Scientist: The target is histidinol-phosphatase from Bacillota: MLVDYHVHALAHGEYTYSKEWLNSFIDQALGKGIREMGFSEHDELISKVDLHTYEAVKIQRLREINLRLGIEVDYIPGQESRLKELVNGFEYDYTIGSVHFLDGWAFDHPDYRYEYSQRDIDAVYARYTEVLIDMIQSGLFDIVGHLDLVKIWGDRPRRKKSASYMQPVLNVIHQANMAVEINSAGLRKPVGELYPAFDLLKMMFARNIPITFGSDAHHPEQMGEGLKEAYVSAWSAGYRYMVTFIRHHKTLTPIQF

The starting nanobody, numbered sequentially along its chain, is: DVQLVESGGGLVHPGGSLRLSCAASGRTFSTASMGWFRQAPGKDREFVAAIISESGRTYYADSVQGRFTISRDNDKNSVYLQMNSLKPEDTAVYYCAAFAITEDDDEFTEEAYWGRGTQVTVSS

Backbone model:
Amino acid sequence: MLVDYHVHALAHGEYTYSKEWLNSFIDQALGKGIREMGFSEHDELISKVDLHTYEAVKIQRLREINLRLGIEVDYIPGQESRLKELVNGFEYDYTIGSVHFLDGWAFDHPDYRYEYSQRDIDAVYARYTEVLIDMIQSGLFDIVGHLDLVKIWGDRPRRKKSASYMQPVLNVIHQANMAVEINSAGLRKPVGELYPAFDLLKMMFARNIPITFGSDAHHPEQMGEGLKEAYVSAWSAGYRYMVTFIRHHKTLTPIQF
Amino acid sequence: DVQLVESGGGLVHPGGSLRLSCAASGRTFSTASMGWFRQAPGKDREFVAAIISESGRTYYADSVQGRFTISRDNDKNSVYLQMNSLKPEDTAVYYCAAFAITEDDDEFTEEAYWGRGTQVTVSS
Repeated sequence: MLVDYHVHALAHGEYTYSKEWLNSFIDQALGKGIREMGFSEHDELISKVDLHTYEAVKIQRLREINLRLGIEVDYIPGQESRLKELVNGFEYDYTIGSVHFLDGWAFDHPDYRYEYSQRDIDAVYARYTEVLIDMIQSGLFDIVGHLDLVKIWGDRPRRKKSASYMQPVLNVIHQANMAVEINSAGLRKPVGELYPAFDLLKMMFARNIPITFGSDAHHPEQMGEGLKEAYVSAWSAGYRYMVTFIRHHKTLTPIQF
Repeated sequence: DVQLVESGGGLVHPGGSLRLSCAASGRTFSTASMGWFRQAPGKDREFVAAIISESGRTYYADSVQGRFTISRDNDKNSVYLQMNSLKPEDTAVYYCAAFAITEDDDEFTEEAYWGRGTQVTVSS
């Protein structure tokens, strides 16, 4: 089985749910051999998720593909009560926790990329991993989104290796029994790499951290894009199984090309 | 242990009506989606109608919208399809389906259960 759990049909709010629009993502998924997928809209767009249209499409296509409903949530330290209400406001199949902000800085946004040159890069990596640990220990999420996103523009720490900053993060993921997505969007970013990097993926395998997959698609043409490389990377790291989700319950599922 | 049994099929003239029934046994489907699919000779099985969860929300294929009505009776563990203004194009075997999440030893699976079908023939 092949999976894509990180899909934004609403993108950043410029689209709406229609049967035609959702089916365009499904058709792309089927063309790439994906038989399990989920829409996981940004948390600020949940009011635009038309559940009736989602349900109709899920049932219409049930013989061809398993369709799930998730959410991608921006983790903000100190907002855990609000985020808990958000993730419990509907019975999602899975929740992705993502760190897109470091103390108000939208570090992955092109308009704010320039701040990398103004900051101590090792301090940025240290703060990113602190926020990740807080997110994982919150107990709010099923999936860690784009684990090493802090590398998006190609900037690397100078005093320690990236893996040294990330090792404590992997320990708390293991303890929290969360899954980590292998996210292919990094292949389309200046860093040109999967999230996570292969050395982190090997460290995850050694710790029995379960994986899933996401393209971070924002348009039908991006559905499943780069996931062939993600599947090969997982296999090369030693993975033979991924996890699939129904109503927050993980199931070990064979990776089958 | 799960069984879906369709009834109410038959021969009818164009413009006529039929009511299909589907009785489920072996488990309760009160919180699951139930529906109807059909297969004409030489064609793939196609979606007709579904009713989602206890709320009663309903969905229809475009070809039957306004002519067919799906309903359910949770006390009888049954789903129904009222078919009005029948056309020759509605001739098919009609299958009842139930789409349920099954928990077995903490494994969650989404399963489709199918009946054996009932023939509907619309002919002058």

Colleague: All structures and changes in binding here are predicted, not measured.

Scientist: Does Y59L, in the binder's CDR2, raise binding?

Colleague: It doesn't; it lowers predicted binding. Tyr59 lies against the target's helical residues His52, Glu55 and Ala56, and hydrogen-bonds to Glu55. The leucine variant can't be placed reliably, but it probably misses the broad ring and the hydroxyl.

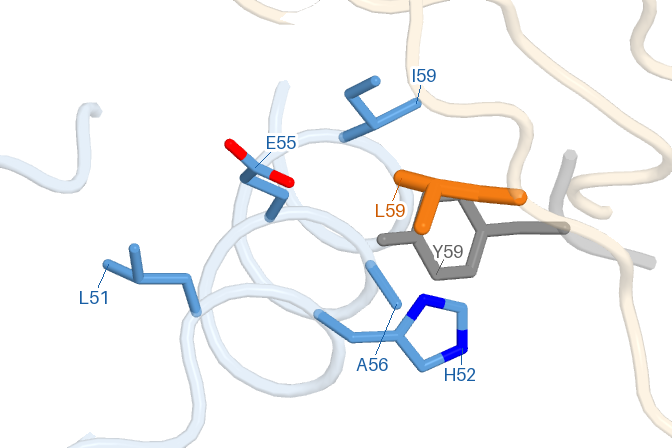
Y59L, with the old side chain gray, the new one orange, and target residues including His52, Glu55 and Ala56 blue. Here and below, any dashes link polar atoms that lie close in one sampled model; the description keeps to bonds found in a majority of the models.

Scientist: Does the Y59K variant bind less well than the starting design?

Colleague: Yes, it is predicted to bind far less well. Lysine could in principle pair with the target's Glu55, but no convincing complex emerges. A flexible, charged chain seems a poor substitute for a ring resting on a helix.

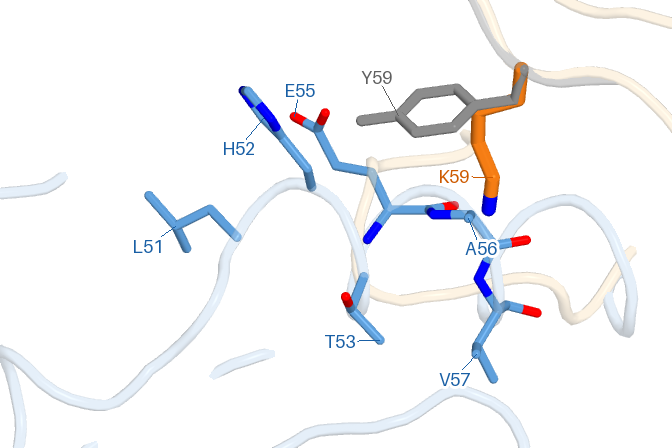
Y59K laid onto the earlier design's pose, near target residues His52, Glu55 and Ala56.

Scientist: What does R57Q, also in CDR2, do to the interaction?

Colleague: It loosens the modelled interaction. Arg57 forms a salt bridge with the target's Glu55, and both leans on and hydrogen-bonds to His52. Glutamine's placement is uncertain, but a neutral side chain cannot keep that salt bridge, which may explain the loss.

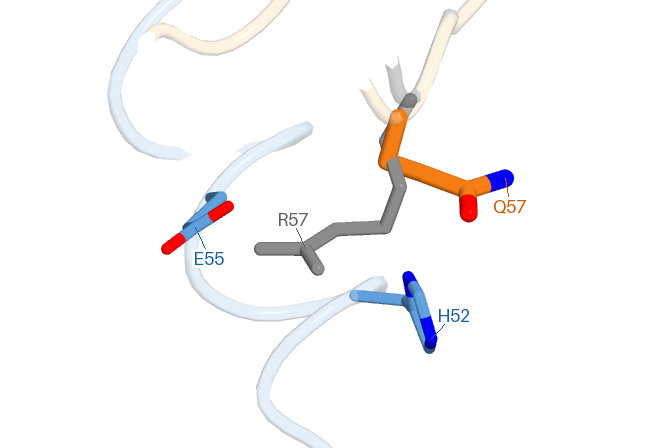
R57Q beside target residues His52 and Glu55.

Scientist: How would you describe the impact of Y59R on binding?

Colleague: Strongly negative in the prediction, with no dependable binding geometry. Arginine has a flat tip and can donate hydrogen bonds, yet that apparently doesn't reproduce tyrosine's fit over the target's His52, Glu55 and Ala56.

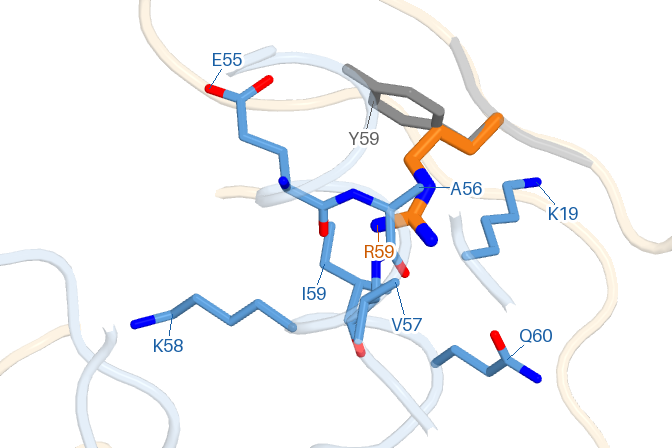
Y59R superimposed on the earlier design's pose, near target residues Glu55, Ala56 and Ile59.

Scientist: Does A50M, in CDR2, favour binding or disfavour it?

Colleague: It is expected to disfavour it heavily. The binder's Ala50 puts its methyl group against the target's Ile59. There is no trustworthy structure with methionine, but I suspect the longer chain has no room.

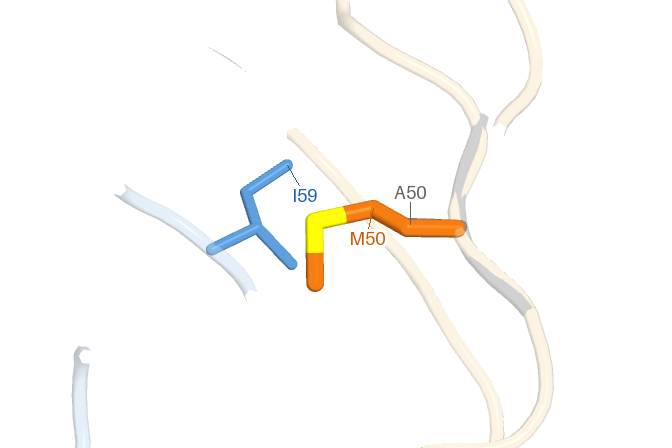
A50M laid onto the earlier design's pose, beside target residue Ile59.

Scientist: Do F108L and T109H together, in CDR3, raise binding?

Colleague: They do in the prediction, and this becomes the best design so far. Leu108 nestles against the target's strand residues Ile246 and His249, as phenylalanine does. His109 keeps threonine's glancing contact with Ile246 and also brushes Thr251. Such similar contacts hardly explain the gain, and neither swap can be credited alone.

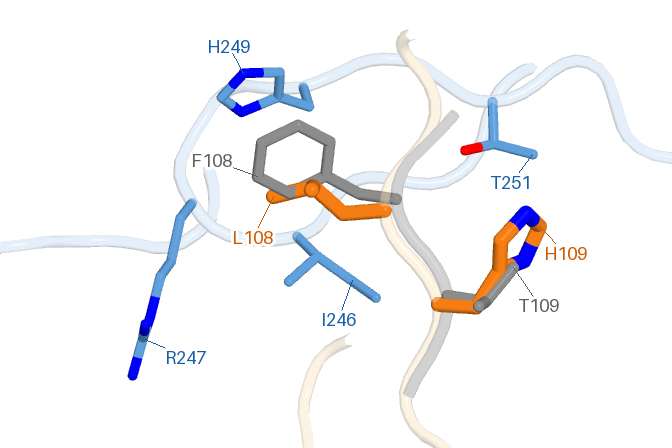
F108L and T109H with target residues Ile246, Arg247, His249 and Thr251.

Scientist: With S33A added in CDR1, does it bind less well?

Colleague: No, about as well, by computation. Ser33 only grazes the target's Ile59, and alanine makes no lasting contact. The binder's Tyr59 gains contact with that isoleucine while its Phe99 loses it, perhaps an even trade. Ser33 stays.

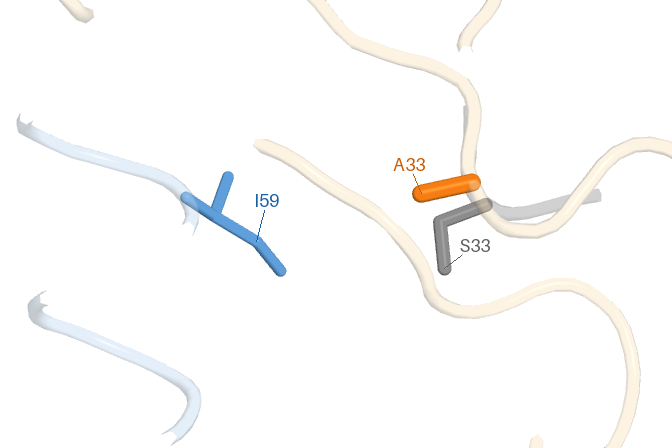
S33A near target residue Ile59.

Scientist: What does Y59W, combined with D106S in CDR3, do to the interaction?

Colleague: The pair is predicted to loosen it greatly. In the best design so far, Tyr59 hydrogen-bonds to the target's Glu55 and the backbone of His52, while the binder's Asp106 just skims His249. Neither replacement can be positioned with confidence. Tryptophan is bulkier and lacks the hydroxyl, so it is a natural suspect, but the swaps aren't separated.

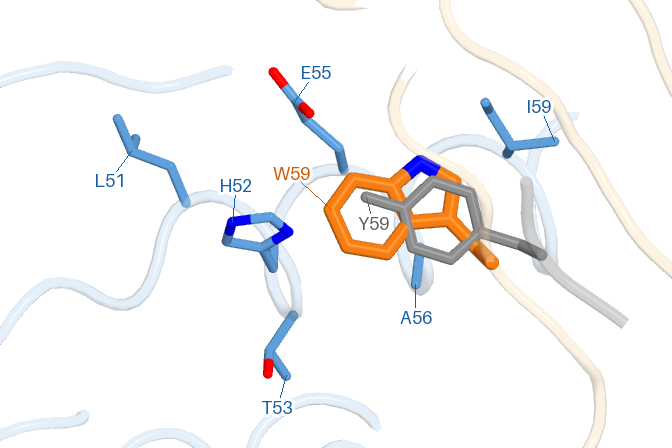
Y59W with target residues including His52, Glu55, Ala56 and Ile59.

Scientist: How would you describe the impact of I52L in CDR2 with F99Y in CDR3?

Colleague: Negative, most likely, going by the model. The binder's Ile52 scarcely reaches the target's Glu55, whereas Leu52 presses against Glu55 and Ile59. Tyr99 keeps phenylalanine's contact with target Leu62 but loses Ile59. Elsewhere, binder Glu110 gains packing with Arg68, and binder Phe37 comes off Arg63. The target's Glu55 also loses its salt bridge to Arg57 and its hydrogen bond to Tyr59. Those polar losses may outweigh the added packing, whichever swap causes them.

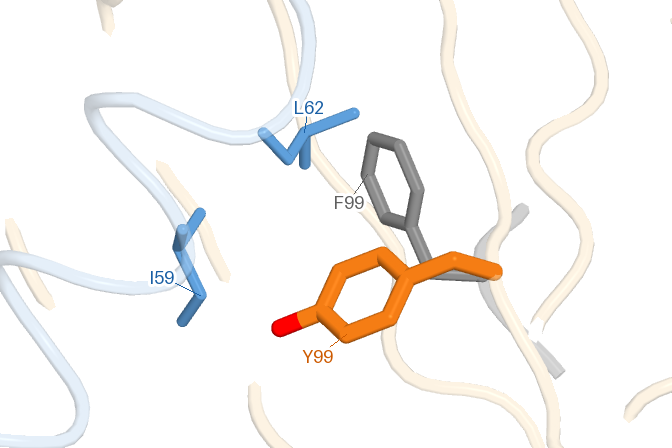
F99Y beside target residues Ile59 and Leu62.

Scientist: Does E110R, in CDR3, favour binding or disfavour it?

Colleague: It sharply disfavours predicted binding. Glu110 forms salt bridges with Lys58 on the target's helix and Arg68 on a strand. The variant has no clear docked arrangement, plausibly because arginine brings a positive charge to an already positive patch.

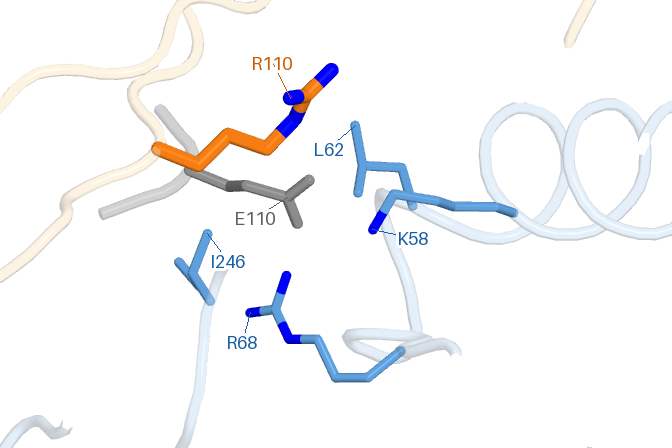
E110R overlaid on the earlier design's pose, with target residues Lys58, Leu62, Arg68 and Ile246.

Scientist: Does D106T raise binding?

Colleague: It doesn't; computed binding is about flat. Aspartate and threonine both merely brush the target's His249, so the negative charge seems dispensable here. The swap isn't carried forward.

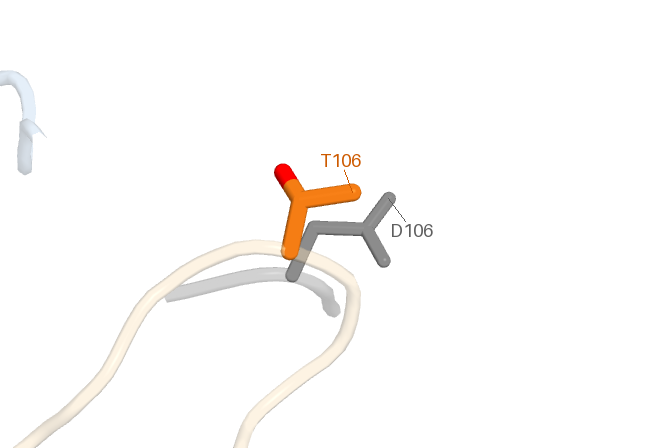
D106T, with no target residue close enough to be drawn.

Scientist: Does the I52T variant bind less well than the best design so far?

Colleague: Yes, less well in the prediction. Threonine gives up Ile52's faint contact with the target's Glu55. The binder also loses Tyr59's hydrogen bond to the target's His52 backbone, and Phe37's contact with Arg63. Isoleucine's particular shape may help hold its neighbours in place, which would also fit the disturbance in the variant containing Leu52.

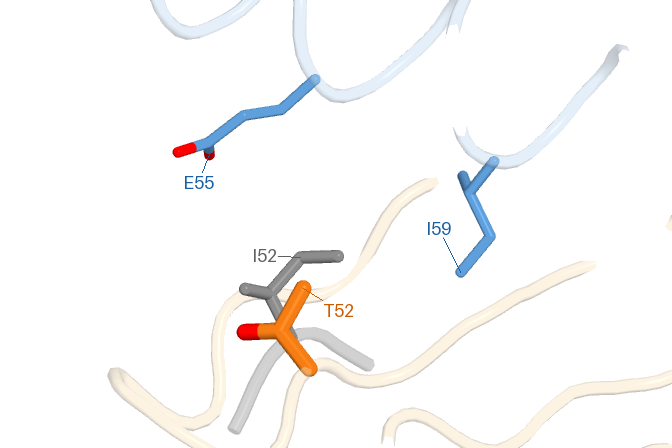
I52T near target residues Glu55 and Ile59.

Scientist: What does L108Q do to the interaction?

Colleague: It is expected to loosen it severely. Leu108 rests on the target's Ile246 and His249, while the glutamine variant finds no reliable placement. Since phenylalanine and leucine both pack here, this strand surface probably needs a nonpolar partner.

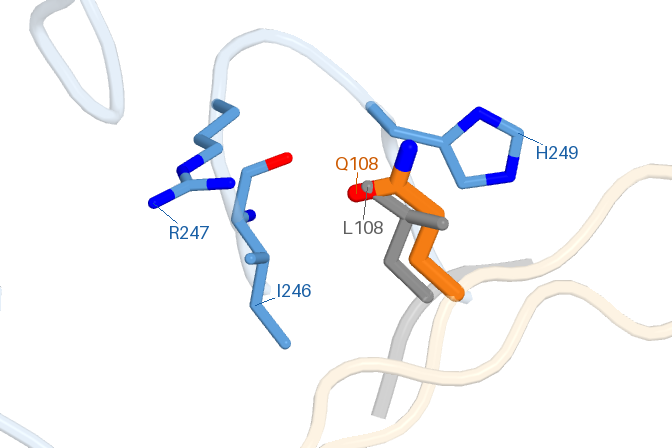
L108Q with target residues Ile246, Arg247 and His249.

Scientist: How would you describe the impact of A32Y, in CDR1?

Colleague: Positive, most likely: predicted binding improves, and Tyr32 joins Leu108 and His109 in the best design so far. Neither alanine nor tyrosine touches the target consistently. Elsewhere, binder Ile52 gains contact with target Ile59, which Phe99 leaves, and binder Leu108 reaches Arg247. The effect may be indirect, through loop positioning, but the contacts don't settle it.

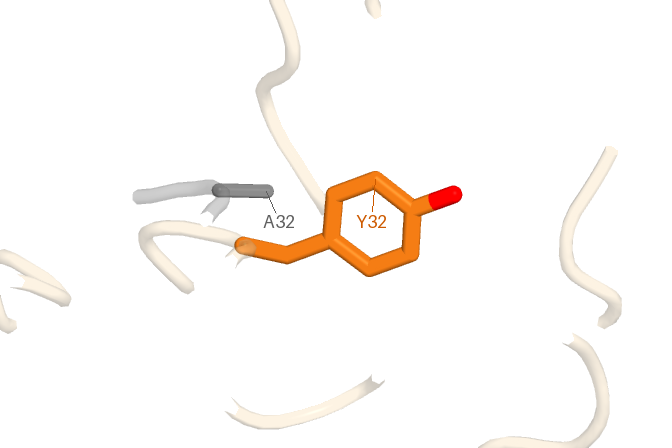
A32Y, with no target residue near enough to appear.

Scientist: Does D106L favour binding or disfavour it?

Colleague: It strongly disfavours it in the model. Leucine skims the target's His249 just as aspartate does, so the contacts offer no explanation. Given that threonine is tolerated, this loop position may prefer a polar side chain.

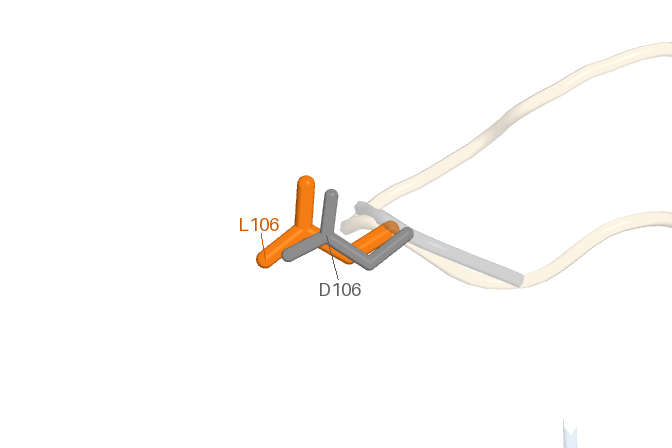
D106L, with no target residue within drawing range.

Scientist: Does F99L raise binding?

Colleague: It does, according to the prediction, and the swap is kept. Phe99 lies against the target's Leu62, whereas Leu99 meets Ile59. The binder's framework residues Phe37 and Trp114 take over Leu62, and its Glu107 gains a hydrogen bond to the target's Leu252 backbone. Meanwhile, binder Ile52 leaves Ile59 and binder Leu108 leaves Arg247. The smaller side chain may let the framework settle closer to the helix.

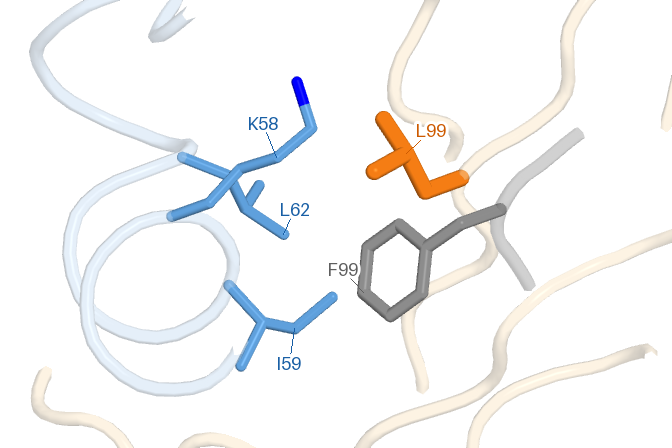
F99L with target residues Lys58, Ile59 and Leu62.

Scientist: Which design is best overall?

Colleague: The one carrying A32Y, F99L, F108L and T109H. It is predicted to bind far better than the start, with a confidently modelled interface. Its sequence is: DVQLVESGGGLVHPGGSLRLSCAASGRTFSTYSMGWFRQAPGKDREFVAAIISESGRTYYADSVQGRFTISRDNDKNSVYLQMNSLKPEDTAVYYCAALAITEDDDELHEEAYWGRGTQVTVSS

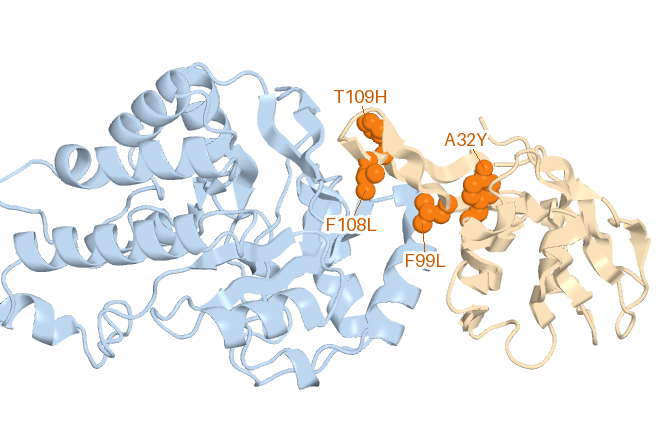
The final complex, with the target pale blue, the binder pale orange and side chains that differ from the start as orange spheres.

Scientist: What does this target want from a binder?

Colleague: Along the target's helix, the predictions favour the binder's Arg57 for a salt bridge to Glu55, and Tyr59 for ring packing and hydrogen bonds, perhaps supported by Ile52. The target's Ile59 and Leu62 suit nonpolar partners of modest size at binder positions 50 and 99, alanine and leucine respectively, alongside the framework's Phe37, Phe47 and Trp114.

At the strands, they favour a nonpolar residue such as Leu108 against the target's Ile246 and His249, with binder residues 106 to 108 making hydrogen bonds that involve backbone atoms. An acidic Glu110 complements the target's Lys58 and Arg68, and the binder's Tyr32 appears to help without steady contact.

In the binder, the predictions argue against replacing Tyr59 or Ile52, neutralising Arg57, adding bulk at 50, making 108 polar, putting leucine at 106 or reversing the charge at 110.